Designing a nanobody against a bacterial DUF1993 protein

How can a binder cover greasy side chains without stranding the charges and backbone groups that lie among them? That is the problem at this site on a bacterial DUF1993 domain-containing protein, where helices and loops present a mixture of aromatic, aliphatic and charged residues. Every structure and binding effect described here comes from computation, and none has been measured.

Target sequence: MNRDIVAQFIKMLTNLDQCLAKAEAHAAAKKFNVENFFGDRLIVDMLPFSKQVLICCDSARAVVATASLSEPPVLGDDPKTMADLRAHVAKTLTYLQSKLDADFSQYASGHYYPYWAGGKGMDGHTCVHEYGIPNFYFHLTMTYALLRKAGVELGKGDYLGAINLQ

Starting nanobody: QVQLQESGGGLVQAGGSLRLSCAKSGRTVSVIAMGWFRQAPGKEREFVAAIEWDGGNTNYADSVKGRFTILRDKGMNTAYLQMNSLEPEDTAVYYCAAVLKGFSGFGIFLFWGQGTQVTVSS

Structure prediction before any mutation:
């Protein structure tokens, strides 16, 4: 875990925000309520679009807070609209930017306890690398896929963003 | 911003009872779960009990089952740990922890109190 992983989260969430902007433009062009995205699901037993965005953001914050041995920020919002989701992404980006120069050298030996695990825990390496980072990209990809399923004109380039070619 | 305040620690004779409280204050944000952990001198912090805020499902460490009960008061944003049949090996600093909505972080306890001392004498 290092600065480069935090910078990558920032890049990918910036790309996500641009995908959300395209979703807003798509709804306007097709003349439907943009809030129809909020509850859309890949399949009936998977989490809705709004939760995919929120868990993606939460995963990035939790990885960085865990890896920097710090208490995560309480954002205090309860998003109900696409505009609220974009504001939540923006708050997450502000937090991640503030942690670019944090000390990530001591987290691996920490112990972390999920409330759902019956008292079992995981070390910091497992929490960050086996759970948190994959969880971030899972929900990011689900968000992209749901927008694409809904007909938003997205491609792999919207997901990856600019690549530094030399 | 969010604070967890433990109270109710102290000195008690073996076989006695003690009730710990943990109150959440600060920013208005919903609790998803609260838990109790403890750390004895020279040992690693260990899980004691947890309660899910909705539904009230509980989990206990094997060493405390049948002796300890975790309770919640949702209106007061408070969790309690009722400790009965206390033994000298229960002596530790007891920590409250929480999982909060809007920052559930994989459901991990990331918000901690300062701890309260429990001492069980023979």
């Amino acid at each position: 875990m290092n600065r480069d992983i935090v910078a990558q989260f920032i890049k990918m969430l910036t790309n996500l925000d641009q995908c959300l902007a395209k979703a807003e433009a798509h709804a306007a062009a097709k003349k439907f309520n943009v809030e129809n995205f909020f509850g859309d699901r890949l399949i009936v037993d998977m989490l809705p679009f709004s939760k995919q965005v929120l868990i993606c953001c939460d995963s990035a914050r939790a990885v960085v807070a865990t890896a920097s041995l710090s208490e995560p920020p309480v954002l205090g919002d309860d998003p109900k609209t696409m505009a609220d989701l974009r504001a939540h992404v923006a708050k997450t980006l502000t937090y991640l930017q503030s942690k670019l120069d944090a000390d990530f050298s001591q987290y691996a030996s920490g112990h972390y306890y999920p409330y759902w695990a019956g008292g079992k825990g995981m070390d910091g390496h497992t929490c960050v690398h086996e759970y948190g980072i994959p969880n971030f990209y899972f929900h990011l990809t689900m968000t992209y896929a749901l927008l694409r399923k809904a007909g938003v004109e997205l491609g792999k380039g919207d997901y990856l963003g600019a690549i530094n070619l030399q | 911003q969010v604070q967890l305040q433990e109270s109710g620690g102290g000195l008690v004779q073996a076989g006695g009872s003690l009730r710990l409280s943990c109150a959440k204050s600060g920013r208005t944000v919903s609790v998803i779960a609260m838990g109790w952990f403890r750390q004895a001198p020279g040992k690693e912090r260990e899980f004691v009990a947890a309660i899910e805020w909705d539904g009230g499902n509980t989990n206990y460490a094997d060493s405390v089952k049948g002796r300890f009960t975790i309770l919640r008061d949702k209106g007061m944003n408070t969790a309690y740990l009722q400790m009965n049949s206390l033994e000298p090996e229960d002596t530790a600093v007891y920590y409250c922890a929480a999982v909060l909505k809007g920052f559930s972080g994989f459901g991990i306890f990331l918000f901690w109190g300062q701890g309260t001392q429990v001492t069980v004498s023979s």

Residues are numbered sequentially along each chain, without an antibody numbering scheme. The nanobody's third binding loop, CDR3, lies against the target's helices and runs alongside its loop from Tyr112 to Trp116, while CDR1, CDR2 and the framework add surrounding contacts. Each variant is made from, and compared with, the best design so far, called the reference. Replacements are always in the binder.

1. Replacing Gly107 with Ile in CDR3 has a strongly negative predicted effect. The glycine forms a backbone-to-backbone hydrogen bond with target Tyr115, whereas the variant has no reliable binding pose. Isoleucine branches right beside the main chain, which may hinder the shape this pairing requires. The starting design remains the reference.

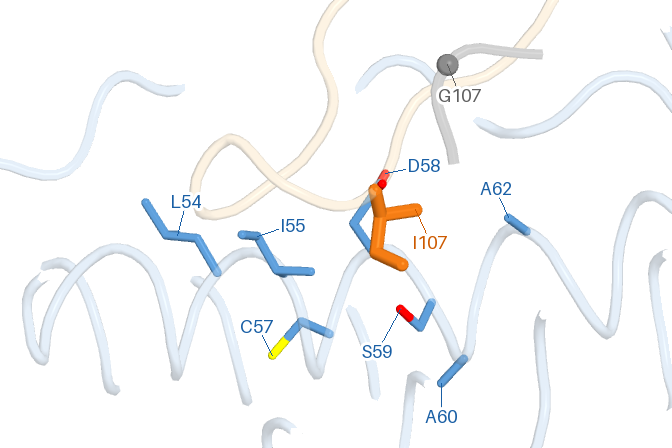
Gly107 to Ile, overlaid on the reference pose near target Asp58, Ser59 and Ala62, with the old residue gray, the new one orange and the target blue. In every panel, a dashed line is a polar contact in that particular model; the discussion ignores those that don't recur across predictions.

2. Ala33 to Leu, in CDR1, is predicted to be neutral. Both side chains rest on target Tyr115. With leucine, binder Ile32 and Glu52 lose that ring and Asn59 loses target Gly118, while binder Phe103 reaches target Ala62 and the backbones of Arg45 and Phe106 bond to target Tyr113 and Tyr131, respectively. Gains and losses seem to cancel, and alanine stays.

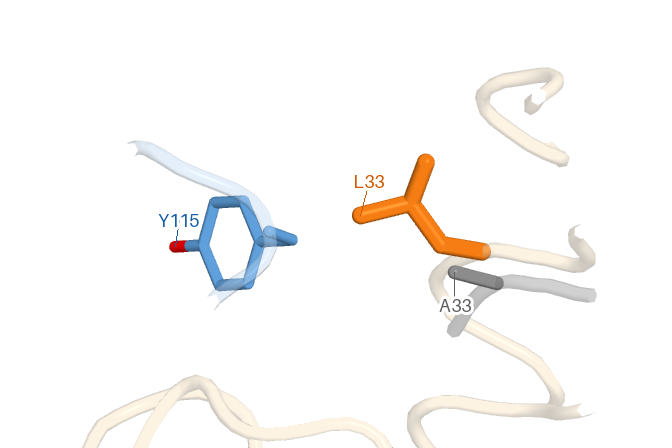
Ala33 to Leu beside target Tyr115.

3. For Asn59 to Leu in CDR2 with Leu110 to Val in CDR3, the predicted effect is negative. Position 59 still touches target Gly118, but the shorter Val110 keeps only Pro72 and gives up target Tyr112. That lost packing may matter, although the replacements are not tested separately. Neither is kept.

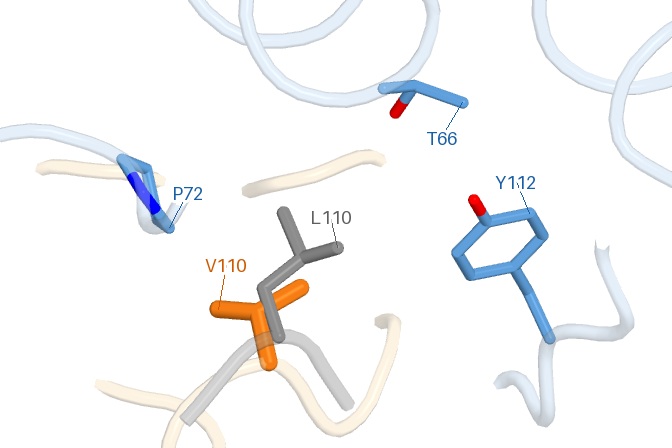
Leu110 to Val with target Thr66, Pro72 and Tyr112.

4. Phe106 to Asn and Phe109 to Ile, both in CDR3, together have a strongly negative predicted effect. In the reference, Phe106 nestles among target Ser59, Ala62, Val63, Cys127, Tyr131 and Gly132, while Phe109 lies against target Tyr113 and Tyr115. Without these rings, no dependable complex emerges. A small polar amide seems a poor filling for the first site, but either replacement could be responsible, and both are dropped.

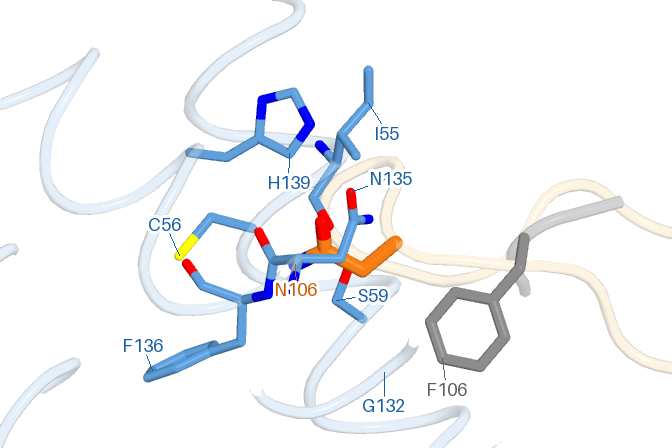
Phe106 to Asn, overlaid on the reference pose near target Ser59, Gly132 and Asn135.

5. Changing Glu52 to Val in CDR2 makes no appreciable predicted difference. Valine leans on target Tyr115 just as glutamate does, suggesting that this contact needs no charge. The reference is unchanged.

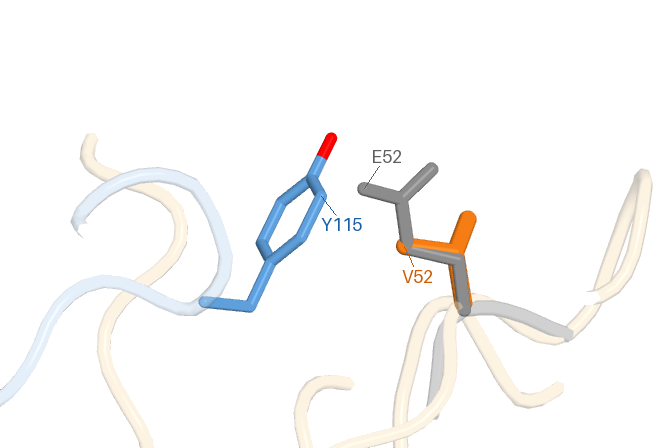
Glu52 to Val next to target Tyr115.

6. Lys101 to Arg and Phe111 to Tyr, both in CDR3, give a neutral predicted result. Lysine only grazes target Asp78, while arginine sits near the similarly charged target Lys51. Tyrosine preserves the packing on target Glu71, Pro72 and Val74 and adds a hydrogen bond to the Pro72 backbone. Repulsion might offset that bond, or both might matter little. Neither replacement is adopted.

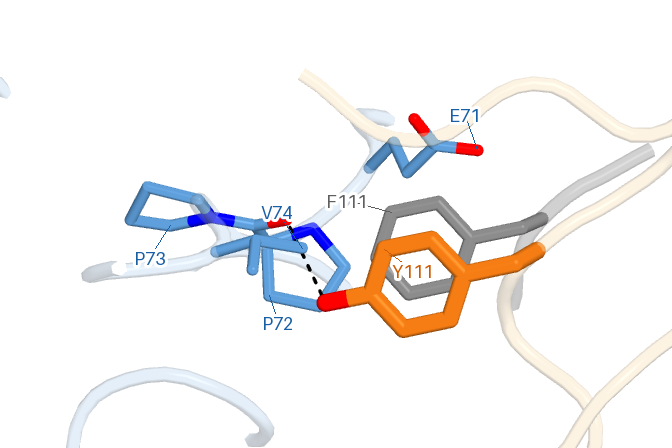
Phe111 to Tyr beside target Glu71 through Val74.

7. With Arg27 to Ala and Ile32 to Met in CDR1, the predicted effect is again neutral. Arginine packs against target Val74 and bonds to the backbones of Val74 and Leu75, whereas alanine scarcely reaches Val74. Methionine maintains the contact with target Tyr115. The arginine's bonds appear dispensable, perhaps because water can replace them. The reference stands.

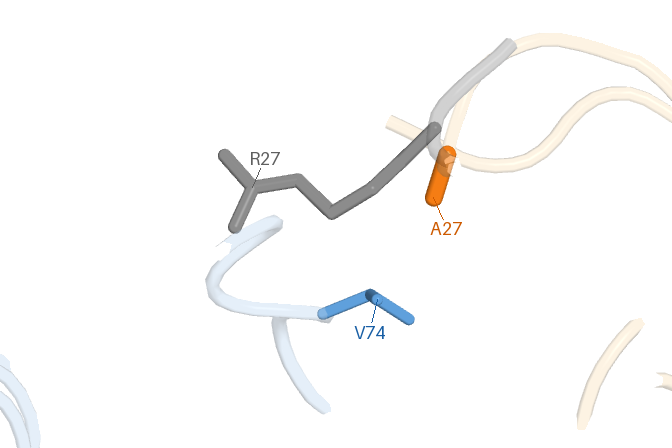
Arg27 to Ala near target Val74, with the earlier binder overlaid on the variant's pose.

8. Gly107 to His combined with Leu110 to Pro has a negative predicted effect. Histidine keeps the backbone pairing with target Tyr115 and packs on Tyr115 and Trp116, so position 107 can accommodate some bulk. However, Pro110 loses target Tyr112, binder Phe106 loses its backbone bond to target Trp116, and binder Val29 leaves target Val74. The Tyr112 loss echoes variant 3, without isolating the cause. Both replacements are discarded.

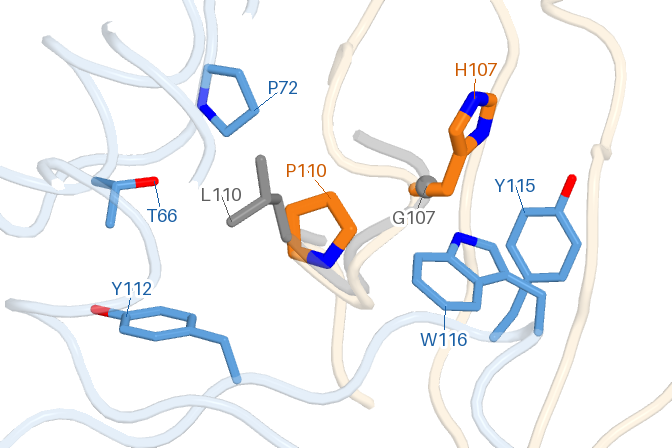
Gly107 to His and Leu110 to Pro with target Pro72, Tyr112, Tyr115 and Trp116.

9. The predicted effect of Ala33 to Leu with Gly107 to Val is strongly negative. Both original residues meet target Tyr115, but the variant cannot be placed with confidence. Since Leu33 alone is neutral, valine is the likelier cause. Like isoleucine, and unlike histidine, it branches at its first side-chain carbon. The reference stays.

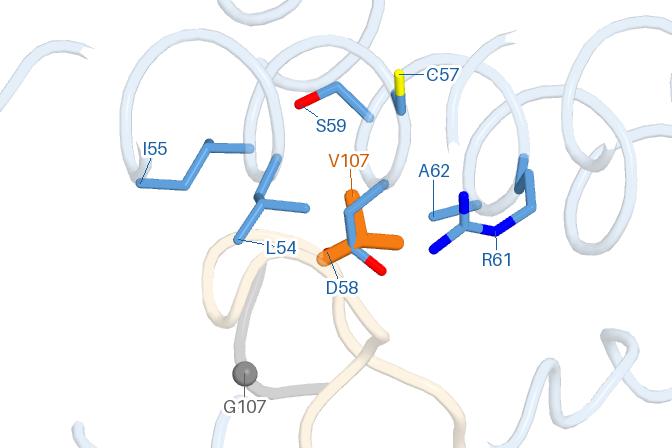
Gly107 to Val, overlaid on the reference pose near target Asp58, Ser59 and Ala62.

10. Gly107 to Ser and Phe109 to Thr also produce a strongly negative predicted effect. The original residues pair their backbones with target Tyr115 and Tyr113, respectively, and the variant settles into no credible pose. Serine may restrict the loop, or threonine may fail to replace the ring's packing on those tyrosines. Neither goes forward.

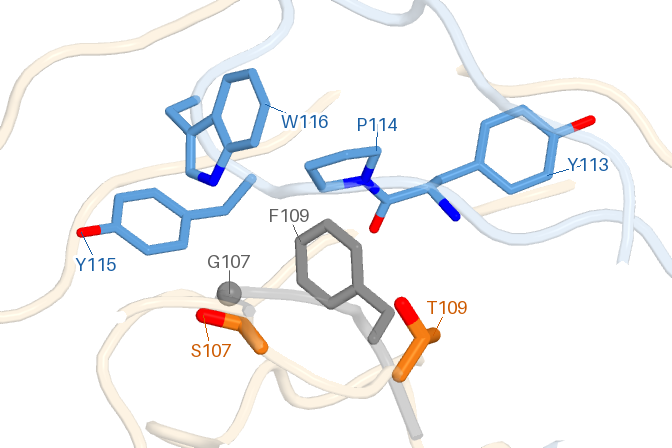
Gly107 to Ser and Phe109 to Thr, overlaid on the reference pose beside target Tyr113 through Trp116.

11. Arg27 to Lys is neutral in the prediction. Lysine retains the packing and the bond to the backbone of target Val74 but loses the bond to Leu75, apparently at little cost. Arginine stays.

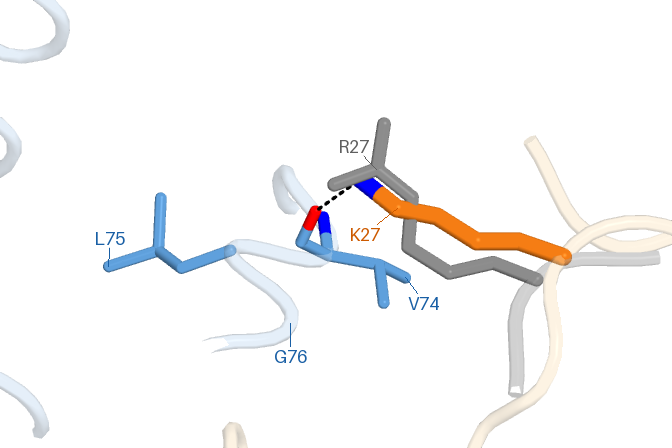
Arg27 to Lys near target Val74, Leu75 and Gly76.

12. Arg27 to Leu likewise has a negligible predicted effect. Leucine touches target Val74 without hydrogen bonding, and binder Val29 loses its contact there. Position 27 thus seems to need neither charge nor a hydrogen-bond donor. The reference is unchanged.

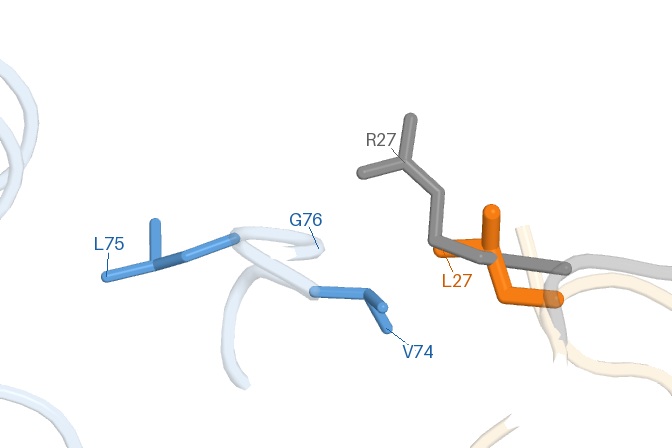
Arg27 to Leu near target Val74, Leu75 and Gly76.

13. For Ser104 to Ala in CDR3, the predicted effect is positive. The backbone bond from position 104 to target Asp58 disappears, and alanine only brushes target Tyr115. Binder Phe103 gains target Ala62, the Arg45 backbone bonds to target Tyr113, and the Phe106 backbone switches from target Trp116 to Tyr131. The loop may seat better, but the neutral variant 2 makes the same gains, so contacts alone do not explain the result. This becomes the reference.

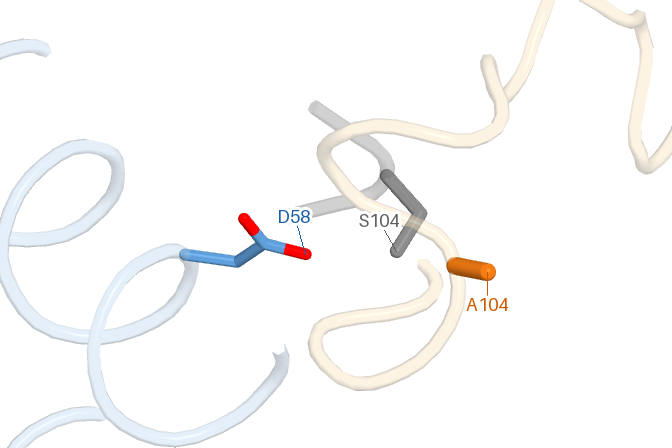
Ser104 to Ala near target Asp58.

14. Ala33 to Met with Phe111 to Tyr has a negative predicted effect. Methionine lies on target Tyr115 while binder Ile32, Glu52 and Asn59 lose their contacts, as with Leu33. Tyr111 again bonds to the backbone of target Pro72, evidently without securing an advantage. The contacts do not reveal which replacement is costly, and the Ala104 design remains the reference.

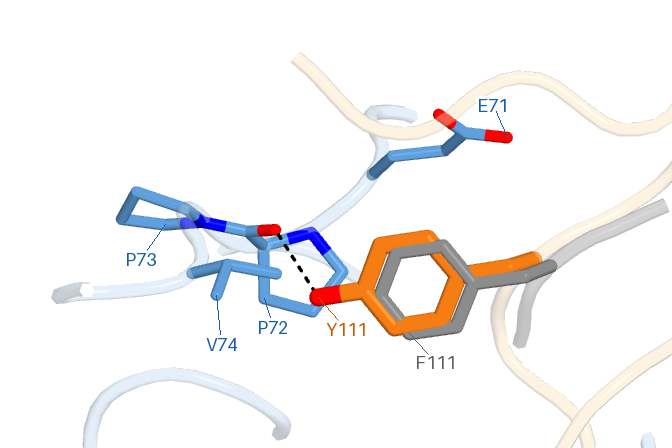
Phe111 to Tyr alongside target Glu71 through Val74.

15. Ala33 to Ile with Gly105 to Asp, in CDR1 and CDR3, yields a positive predicted effect. Glycine merely skims target Ile55, Tyr131 and Asn135. Aspartate packs on Ile55, hydrogen-bonds to Asn135 and bonds through its backbone to Tyr131, plausibly anchoring the loop. Ile33 covers target Tyr115, with the same neighboring losses as Met33, while binder framework Trp112 gains target Glu71 and Tyr113. Credit cannot be divided, and both replacements enter the reference.

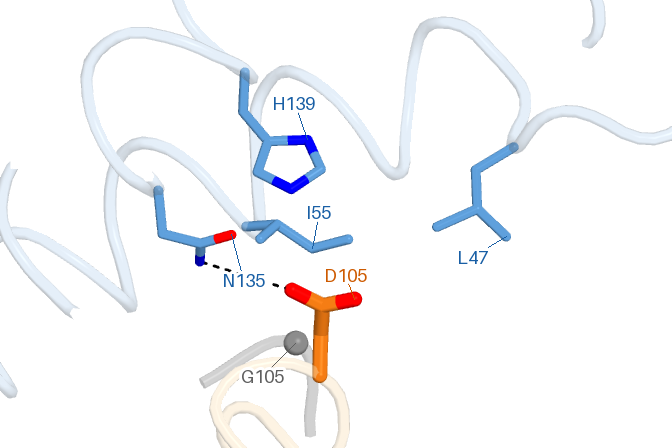
Gly105 to Asp among target Leu47, Ile55, Asn135 and His139.

16. Replacing Ile108 with Pro in CDR3 has a strongly negative predicted effect. Isoleucine fits against target Tyr112, Pro114, Met122 and Tyr131, while the proline variant lacks a trustworthy pose. Proline probably both underfills this hydrophobic patch and distorts the backbone between the paired residues 107 and 109. Isoleucine stays.

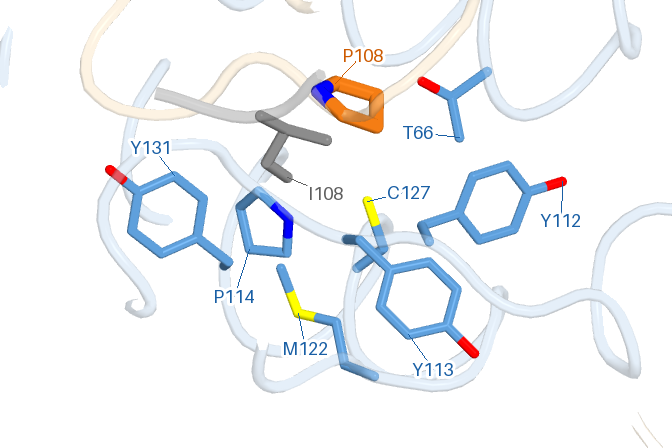
Ile108 to Pro with target Tyr112, Pro114, Met122 and Tyr131.

17. When Gly102 to Thr accompanies Phe109 to Val in CDR3, the predicted effect is strongly negative. Gly102 has only a glancing contact with target Asp58, whereas Phe109 engages target Tyr113 and Tyr115. The variant's placement is uncertain, as it is whenever that ring is removed, although Thr102 could also strain the loop. The reference holds.

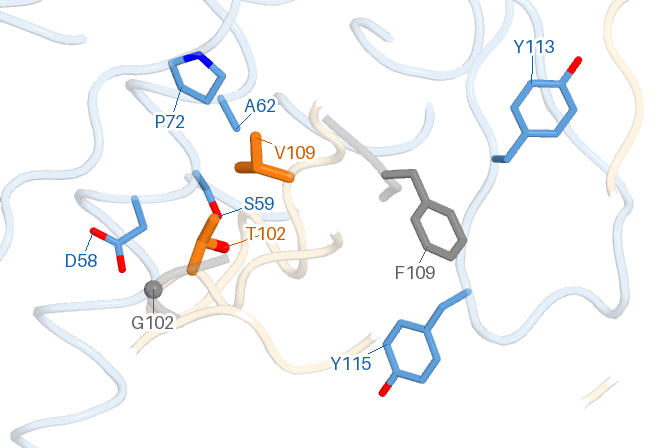
Gly102 to Thr and Phe109 to Val, overlaid on the reference pose near target Asp58, Tyr113 and Tyr115.

18. Gly102 to Glu has a positive predicted effect. Where glycine hardly meets the target, glutamate forms a salt bridge with target Arg61, packs on Val74 and Leu75, and bonds to the backbones of Leu75 and Gly76. Binder Leu100 also gains target Val74. These interactions apparently outweigh repulsion from nearby target Asp58 and Asp77, and the replacement is kept.

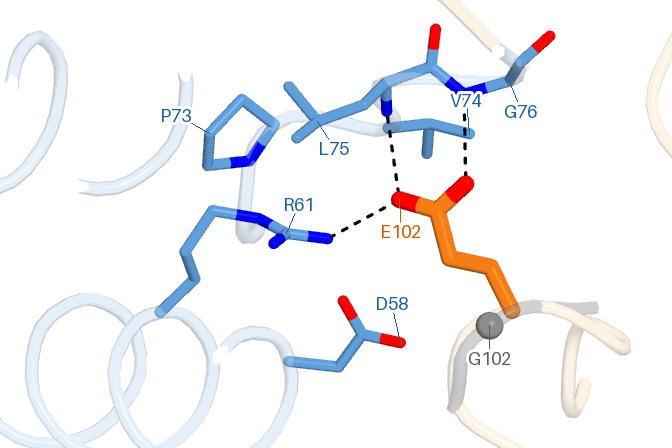
Gly102 to Glu with target Asp58, Arg61, Val74, Leu75 and Gly76.

The best design overall is variant 18, carrying Ala33 to Ile, Gly102 to Glu, Ser104 to Ala and Gly105 to Asp. Its modelled interface is confident, and its predicted binding is far better than that of the starting nanobody.

Final nanobody: QVQLQESGGGLVQAGGSLRLSCAKSGRTVSVIIMGWFRQAPGKEREFVAAIEWDGGNTNYADSVKGRFTILRDKGMNTAYLQMNSLEPEDTAVYYCAAVLKEFADFGIFLFWGQGTQVTVSS

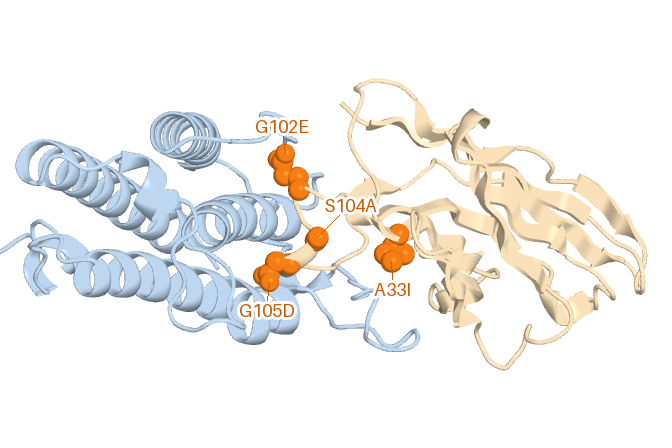
The final complex, with the target pale blue, the binder pale orange and side chains that differ from the start as orange spheres.

For this target, the predictions favor a CDR3 that combines hydrophobic packing with backbone pairing. Binder Gly107 and Phe109 pair with target Tyr115 and Tyr113, Ile108 fills the patch around target Met122, and Phe106 sits among the helices. Phe103, Leu110 and Phe111 cover target Pro72. Keeping the rings at 106 and 109 and leucine at 110 looks prudent, although these are only ever replaced alongside other changes.

Around this core, the predictions favor glutamate at 102, reaching target Arg61 and the nearby backbone, and alanine at 104. They also favor aspartate at 105, facing target Asn135, in combination with isoleucine at 33 on target Tyr115. Binder positions 27 and 52 appear tolerant. The changes to avoid are isoleucine or valine at 107, proline at 108, and those that shrink the hydrophobic side chains at the center of CDR3.